Client: The target is nucleoside 2-deoxyribosyltransferase: MKIFKIYVCSPYSVFKDDKKKAREVAIKALAEANEYFNGDEKYELFSPVLNNSAYRNLSYPEVMAICLKQLDSCGAIFVPSEKTCDPDITQNSKGILMEMNHALINGYAIYDPGALFGAIEI

The starting antibody Fv is: VH: EVQLVQSGAEVKKPGSSVKVSCKASGGHIITLALSWVRQAPGQGLEWMGAIVLFDSETNYAQKFQGRVTITADESTSTAYMELSSLRSEDTAVYYCARLSLRTGAMKYWGQGTLVTVSS VL: NFMLTQPHSVSESPGKTVTISCTRSSGDITSNPVQWYQQRPGSAPTTVIYENSKRPSGVPDRFSGSIDSSSNSASLTISGLKTEDEADYYCQSNDSEERQRVFGGGTKLTVL

Folding the sequences together gives this model.
């Protein structure tokens, strides 16, 4: 059985001085993705926010470069809906837009259950 | 509505290069990703590569790696596709198309640019 | 990379139904969504199906798309065939592992 790795993005830089909030939202995003996939064992969920919190001395571009390489190893991205946080925060997150565009250009699978980016394109 | 307008037809000699432009109007600039697709006479569609305009990230088809360069000018919402070391087999209509952020589908297409390569 | 194989041509009479197949050579057809494009002579392609079975606004509901996992294929079905449906049709899907966008070879639909 093939395992599908899913990169679960969530807002980070908007919570610049509140790292607890960024972690809480990332945990909620993982929970939403797990519910979306019905806990199916063929999906392996990855949170860049939770996984990369140890890179405290790196600049934002340096951390983002690491995140995009991790997205490459997944080949799929999940964008949390309003169930996780305010959709305005998610839709206007520069980091999420970079991750979404990277997935788009590389032909990765995109899961956007709240239609947050689909609505913008209309 | 989104519109894509391409530069005019070109006639080139083997060994030279061609650069085709594609100007986008309408839609949200931040989510603008353009793909290039060509079609030789009587043949099918062939993906060449794509670019995200706001950060110039590119992805090239394996067949064209090393011969194609895709660039963008965000300030004018224009992408450019340059194909080098032209051969007669590169005679084709070259299309740009906008990728949908949600689906990855090529939703809006330019009018096409005929490039003729003749000795 | 995988290939997407389509019949070279199909034909059918007005009012009838035609189905165009798109078979993926390796990997699972369900791993990435399939799009279908229509190209009339002298024109740029237009999308008639995306995400396997969804129609863009303005595409009539007589165009439908489906997936068959057992044959590892996608299909475009056009019912109530009209003469304006005479065109070339291309399926398209992504190879996420190789980061490639892949087109089928195309099918010429003739309406007789």
């Amino acid at each position: 059985m093939k395992i599908f790795k899913i990169y679960v993005c969530s807002p980070y830089s908007v919570f610049k001085d509140d790292k607890k909030k960024a972690r809480e939202v990332a945990i909620k995003a993982l929970a939403e993705a797990n519910e979306y996939f019905n806990g199916d064992e063929k999906y392996e969920l990855f949170s860049p926010v939770l996984n990369n919190s140890a890179y405290r001395n790196l600049s934002y571009p340096e951390v983002m470069a690491i995140c995009l390489k991790q997205l490459d190893s997944c080949g799929a991205i999940f964008v949390p809906s309003e169930k996780t946080c305010d959709p305005d925060i998610t839709q206007n997150s520069k980091g999420i837009l970079m991750e979404m565009n990277h997935a788009l250009i590389n032909g990765y699978a995109i899961y956007d259950p709240g239609a947050l980016f689909g609505a913008i394109e209309i | 509505e989104v519109q894509l307008v391409q530069s005019g037809a070109e006639v080139k000699k083997p060994g030279s290069s061609v650069k085709v432009s594609c100007k986008a109007s309408g839609g949200h600039i931040i989510t603008l990703a353009l793909s290039w697709v060509r079609q030789a006479p009587g043949q099918g569609l062939e993906w060449m590569g794509a670019i995200v305009l706001f950060d110039s990230e590119t992805n090239y088809a394996q067949k064209f790696q090393g011969r194609v360069t895709i660039t963008a000018d965000e300030s004018t919402s224009t992408a450019y596709m340059e194909l080098s070391s032209l051969r007669s087999e590169d005679t084709a209509v070259y299309y740009c198309a906008r990728l949908s952020l949600r689906t990855g589908a090529m939703k809006y297409w330019g009018q096409g640019t005929l490039v003729t390569v003749s000795s | 990379n995988f290939m997407l194989t389509q019949p070279h041509s199909v034909s059918e009479s007005p009012g009838k139904t035609v189905t165009i197949s798109c078979t993926r050579s390796s990997g699972d057809i369900t791993s990435n969504p399939v799009q279908w494009y229509q190209q009339r002579p002298g024109s740029a392609p237009t999308t008639v199906i995306y995400e396997n079975s969804k129609r863009p606004s303005g595409v009539p509901d007589r165009f439908s798309g489906s997936i068959d996992s057992s044959s590892n294929s996608a299909s475009l079905t056009i019912s109530g065939l009209k003469t304006e449906d005479e065109a070339d049709y291309y399926c398209q899907s992504n190879d996420s592992e190789e980061r490639q966008r892949v087109f089928g070879g195309g099918t010429k639909l003739t309406v007789l």

Consultant: All structures here, and all verdicts on binding, are computed rather than measured.

Client: I number each chain sequentially, with H: for heavy, L: for light and no prefix for the target. H:F54 grazes N101, while H:E57 hydrogen-bonds to H102 and N106 and touches I105. If we introduce H:F54V and H:E57T in CDR-H2, should we expect improvement?

Consultant: No, expect no meaningful change, so the start remains the working design. H:V54 makes no stable contact, and H:T57 keeps only I105. New light-chain contacts with F4 and G75 may offset the lost bonds.

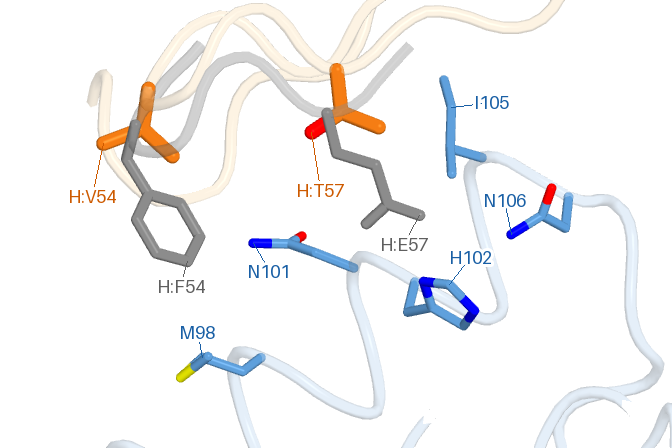
H:E57T and H:F54V near N101, H102, I105 and N106, with old side chains gray, new ones orange and target residues blue. Each close-up shows one of several predicted models, with close polar atoms joined by dashes; the text follows the consensus of the predictions, so the two can differ.

Client: H:T58 brushes I105. H:T58L: keep or toss, binding-wise?

Consultant: Either, as predicted binding is about the same; threonine stays. Leucine also just brushes I105, which suggests the larger hydrophobic group finds little to bury.

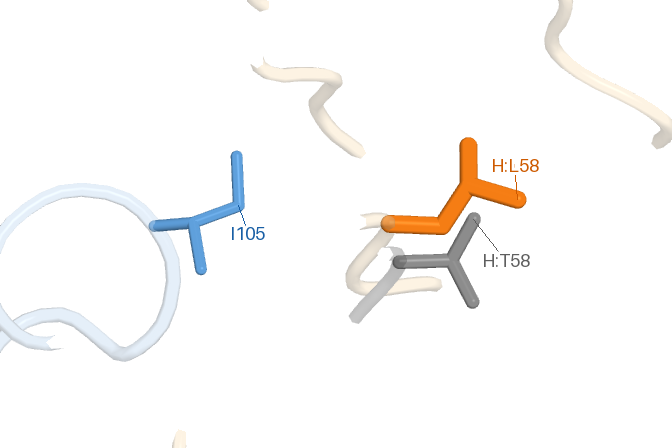
H:T58L beside I105.

Client: H:N59 rests against I105 and hydrogen-bonds to its backbone. Does H:N59L improve recognition?

Consultant: No, predicted recognition worsens. Leucine still touches I105, but its side chain cannot form the hydrogen bond, which is the likely cost. The bond from L:R99 to Y108 also goes.

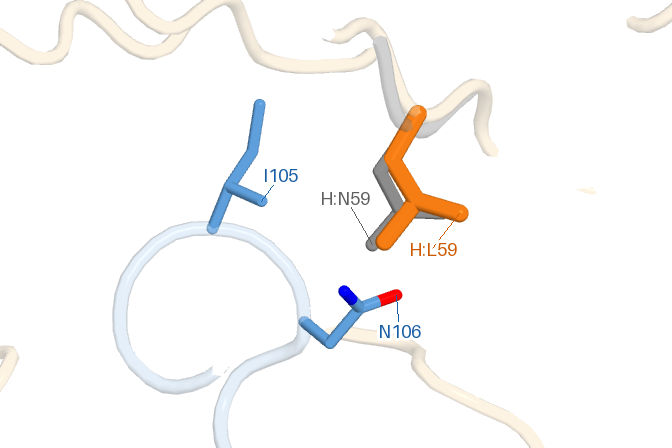
H:N59L beside I105 and N106.

Client: H:A50 and H:E57 both touch I105, the latter also bonding to H102 and N106. With H:A50P and H:E57L, should we expect improvement?

Consultant: No, expect a decline. Both new residues meet I105, but the glutamate's bonds vanish, and proline may strain the backbone. Their shares of the decline cannot be separated.

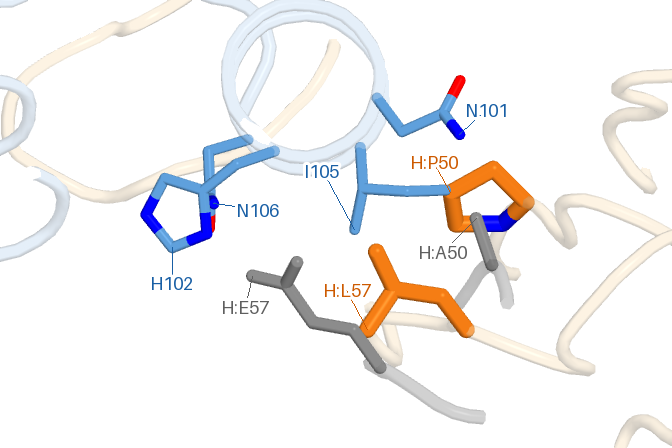
H:E57L and H:A50P near H102, I105 and N106.

Client: In CDR-H1, H:I30 skims L97 and N101. In CDR-H3, H:L101 nestles among M100, N101, L104, F117 and E121, its backbone bonding to E121. H:I30E with H:L101I: keep or toss?

Consultant: Keep; predicted binding improves, and both enter the working design. H:E30 settles against L97, and its backbone bonds to N101. H:I101 retains every neighbor except E121. Closer seating of CDR-H1 may help, though neither substitution is isolated here.

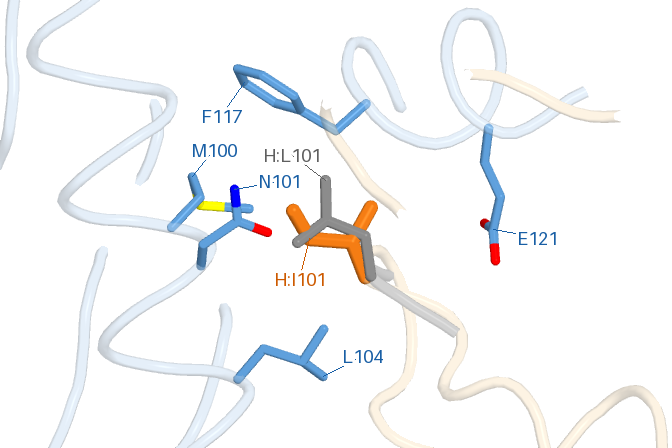
H:L101I among M100, N101, L104, F117 and E121.

Client: H:I101 occupies that largely hydrophobic patch. In CDR-L3, L:R99 forms a salt bridge with D72, bonds to Y108 and touches N106. Do H:I101L and L:R99N improve recognition?

Consultant: No, modelled recognition worsens. Leucine regains E121, but L:N99 reaches only N106. Losing the arginine's long reach to D72 may matter in this setting, though the leucine could contribute.

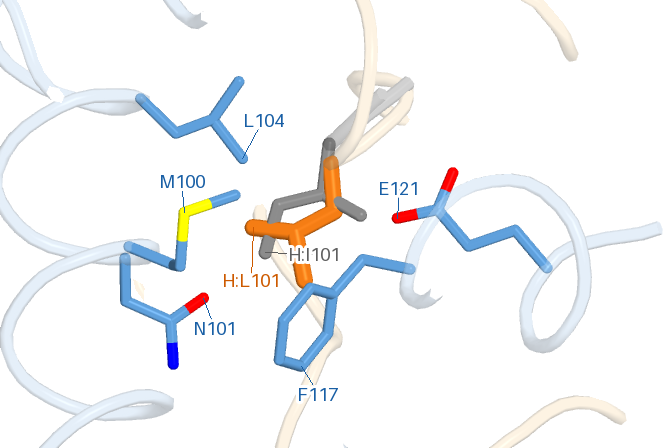
H:I101L among M100, L104, F117 and E121.

Client: H:H28 in CDR-H1 leans on I120, and H:E57 still bonds to H102 and N106. Should we expect H:H28N with H:E57D to improve the binder?

Consultant: Yes, improvement is expected, and both carry forward. H:N28 hydrogen-bonds to the I120 backbone, while the shorter H:D57 keeps H102 and I105 but releases N106. Elsewhere, H:E30 gains a salt bridge with K94, H:N59 meets N106 and H:L99 meets I105. The pair may let several loops fit more closely.

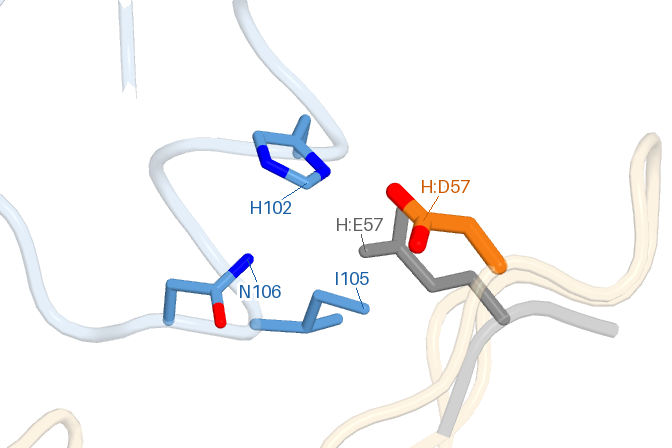
H:E57D near H102, I105 and N106.

Client: H:L99 in CDR-H3 lies against L104 and I105. H:L99H: keep or toss?

Consultant: Toss; predicted binding worsens. Histidine holds L104 but loses I105, and the H:R102 backbone lets go of E121. A flat, polar ring probably suits these aliphatic helix residues less well than leucine.

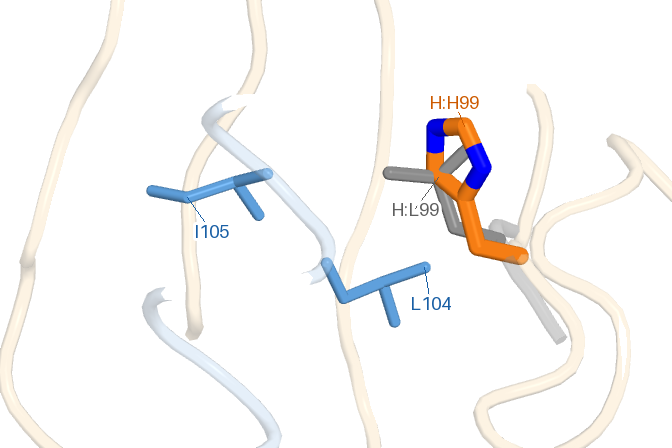
H:L99H beside L104 and I105.

Client: H:D57 bonds to H102 and touches I105, while H:G104 in CDR-H3 hardly reaches the target's L104. Do H:D57V and H:G104M improve recognition?

Consultant: No, predicted recognition worsens sharply. Methionine contacts L104, G107 and I110, but valine loses H102 and only grazes I105, and the salt bridge to K94 disappears. Bulk in place of glycine may shift the loops, compounding the lost bond.

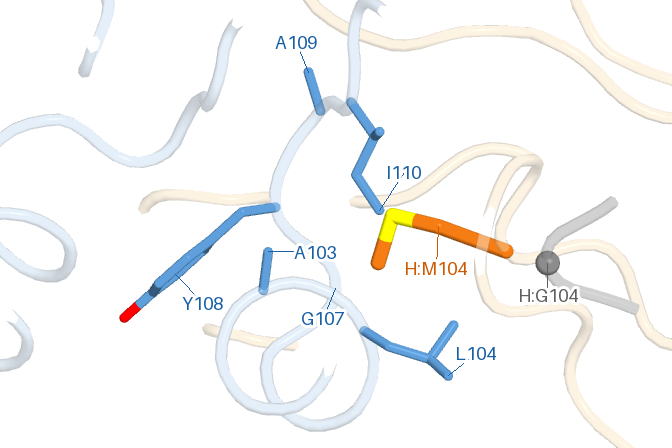
H:G104M near the target's L104, G107 and I110.

Client: H:I101 now contacts M100, L104, F117 and E121, and L:N94 in CDR-L3 sits against G107. If we introduce H:I101V and L:N94S, should we expect improvement?

Consultant: No, expect a large decline. Serine still meets G107, but valine stops packing against M100 and E121, and the K94 salt bridge is lost. One carbon smaller, valine may underfill the patch, although serine could share the blame.

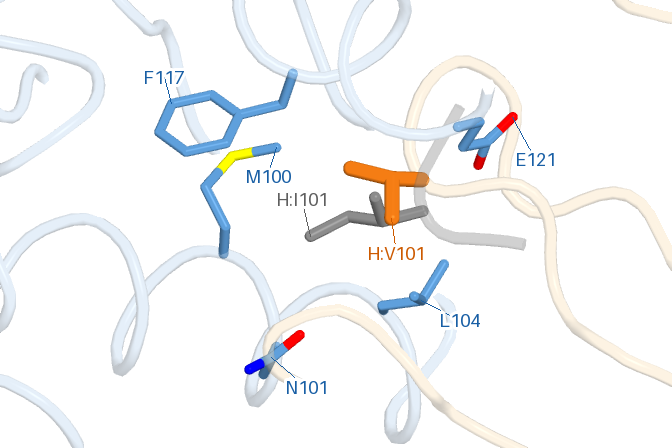
H:I101V among M100, L104, F117 and E121.

Client: H:D57 hydrogen-bonds to H102, and H:S100 in CDR-H3 to E121. H:D57G with H:S100I: keep or toss?

Consultant: Toss; computed binding worsens. Both hydrogen bonds go, and glycine scarcely reaches I105. Isoleucine puts hydrocarbon against the charged E121, plausibly a poor exchange for a hydroxyl.

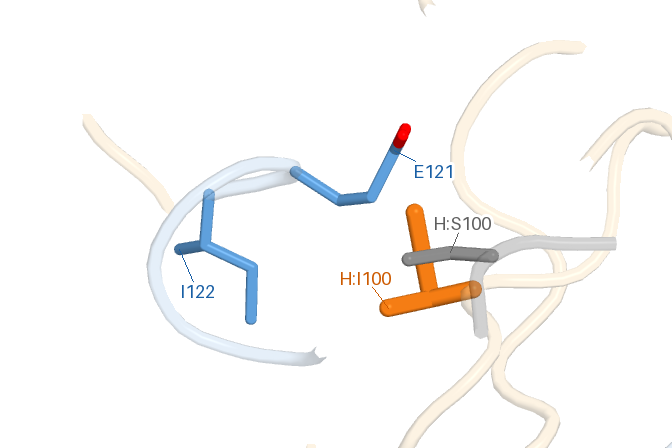
H:S100I beside E121 and I122.

Client: H:I51 in CDR-H2 lightly touches I105, and L:N94 rests on G107. Do H:I51F and L:N94L improve recognition?

Consultant: No, predicted recognition is far worse. Their own contacts are unchanged and do not explain it. Neighboring contacts with I120, E121 and D72 disappear, so the added bulk may act indirectly.

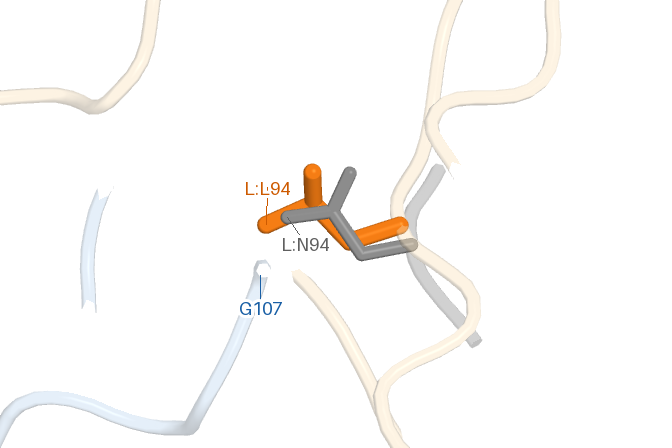
L:N94L beside G107.

Client: H:K107 in CDR-H3 has no stable target contact. With H:K107D, should we expect improvement?

Consultant: Yes, improvement is expected, and it joins the working design. Aspartate lies near the like-charged E121, ordinarily a drawback, but H:R98 now packs against E121 and forms a salt bridge with it. The charge reversal may help position that arginine, outweighing both the repulsion and a lost backbone bond from H:R102 to E121.

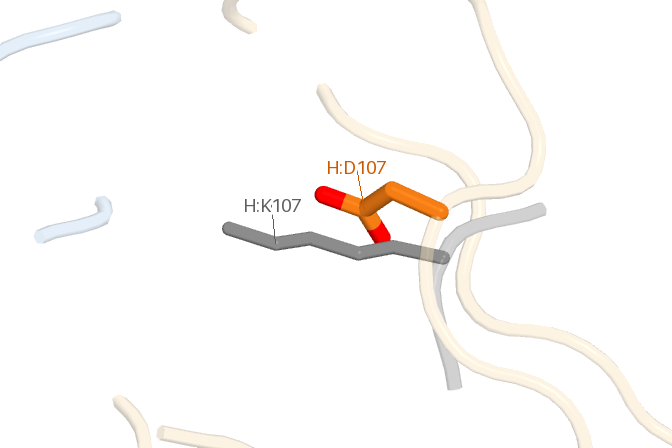
H:K107D, with no target residue close enough to be drawn.

Client: H:I101 fills its usual patch, while L:R99 now bonds to N106 and touches Y108. H:I101L with L:R99A: keep or toss?

Consultant: Either; predicted binding holds level, and the working design stands. Leucine stops packing against F117 and E121 but keeps the backbone bond, and alanine touches N106. The arginine has no D72 salt bridge to lose here, and a new bond from H:N59 to N106 may compensate for its removal.

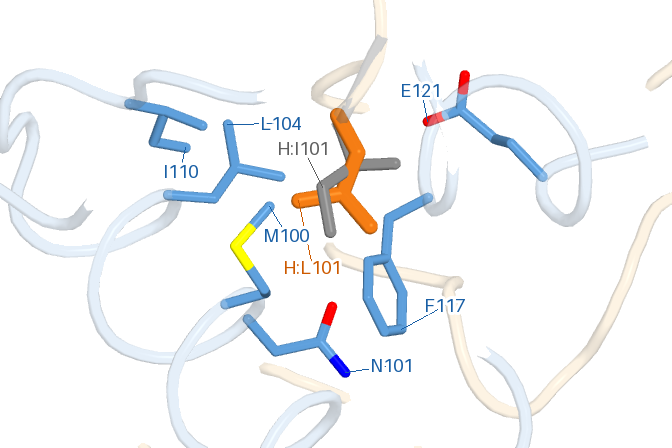
H:I101L among M100, L104, I110, F117 and E121.

Client: H:N59 bonds to the I105 backbone and touches N106, while H:R98 pairs with E121. Do H:N59D and H:R98Y improve recognition?

Consultant: No, modelled recognition falls steeply. Aspartate, lacking asparagine's amide donor, loses the bond, and tyrosine has no lasting target contact. The bonds from H:N28 to I120, and from H:S100 and H:I101 to E121, also break. Removing two polar anchors together probably loosens the wider interface.

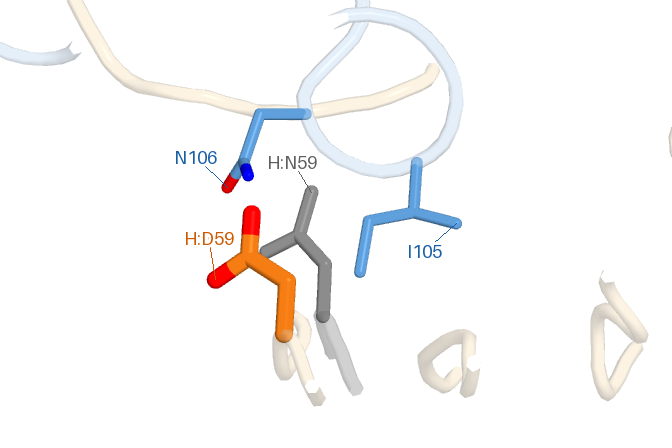
H:N59D beside I105 and N106.

Client: H:I101 contacts M100, L104, F117 and E121, whereas L:N52 in CDR-L2 has no steady partner. Should we expect H:I101L with L:N52D to improve the binder?

Consultant: No, expect no meaningful change, so neither is adopted. Leucine loses only F117, and L:D52 stays off the target. Leucine and isoleucine seem nearly interchangeable here, hinting that the earlier gain owes more to H:I30E.

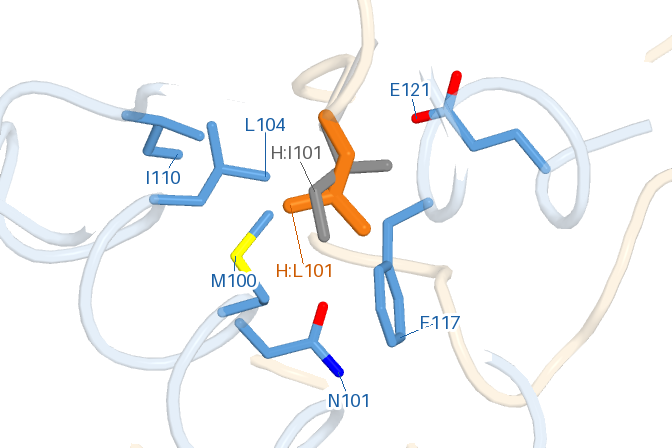
H:I101L near M100, N101, L104, F117 and E121.

Client: Which design comes out best overall?

Consultant: The one carrying H:H28N, H:I30E, H:E57D, H:L101I and H:K107D. It is predicted to bind far better than the start, with a confidently modelled interface.

Its sequence is: VH: EVQLVQSGAEVKKPGSSVKVSCKASGGNIETLALSWVRQAPGQGLEWMGAIVLFDSDTNYAQKFQGRVTITADESTSTAYMELSSLRSEDTAVYYCARLSIRTGAMDYWGQGTLVTVSS VL: NFMLTQPHSVSESPGKTVTISCTRSSGDITSNPVQWYQQRPGSAPTTVIYENSKRPSGVPDRFSGSIDSSSNSASLTISGLKTEDEADYYCQSNDSEERQRVFGGGTKLTVL

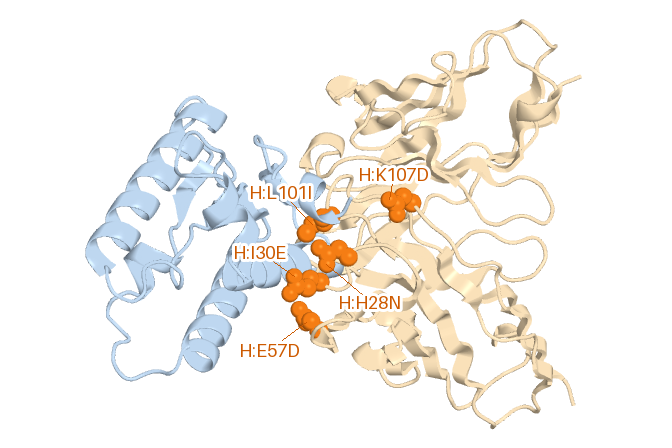
The whole final complex, with the target pale blue, the binder pale orange and side chains that differ from the start as orange spheres.

Client: What does this target want from a binder?

Consultant: The predictions favor an aliphatic center on M100, L104, I105 and F117: leucine at H:99 and isoleucine or leucine at H:101, with H:A50 and H:V52 also against I105.

Around it they favor polar partners. H:N28 and H:N59 bond to the I120 and I105 backbones, H:D57 bonds to H102, and H:E30 pairs with K94. E121 takes a hydroxyl from H:S100 and a positive charge from H:R98, apparently helped by aspartate at H:107. On the light chain, L:N94 meets G107, while L:R99 appears replaceable in the final setting. L:S96, L:E97 and L:R101 make polar contacts with G107, K2 and L104 respectively, though no variant tests them.

The predictions disfavor histidine at H:99 and leucine at H:59. Less certainly, because the substitutions come in pairs, they argue against shrinking H:I101, adding bulk at H:G104 or H:I51, putting proline at H:50, replacing L:N94, or stripping E121 of its polar partners.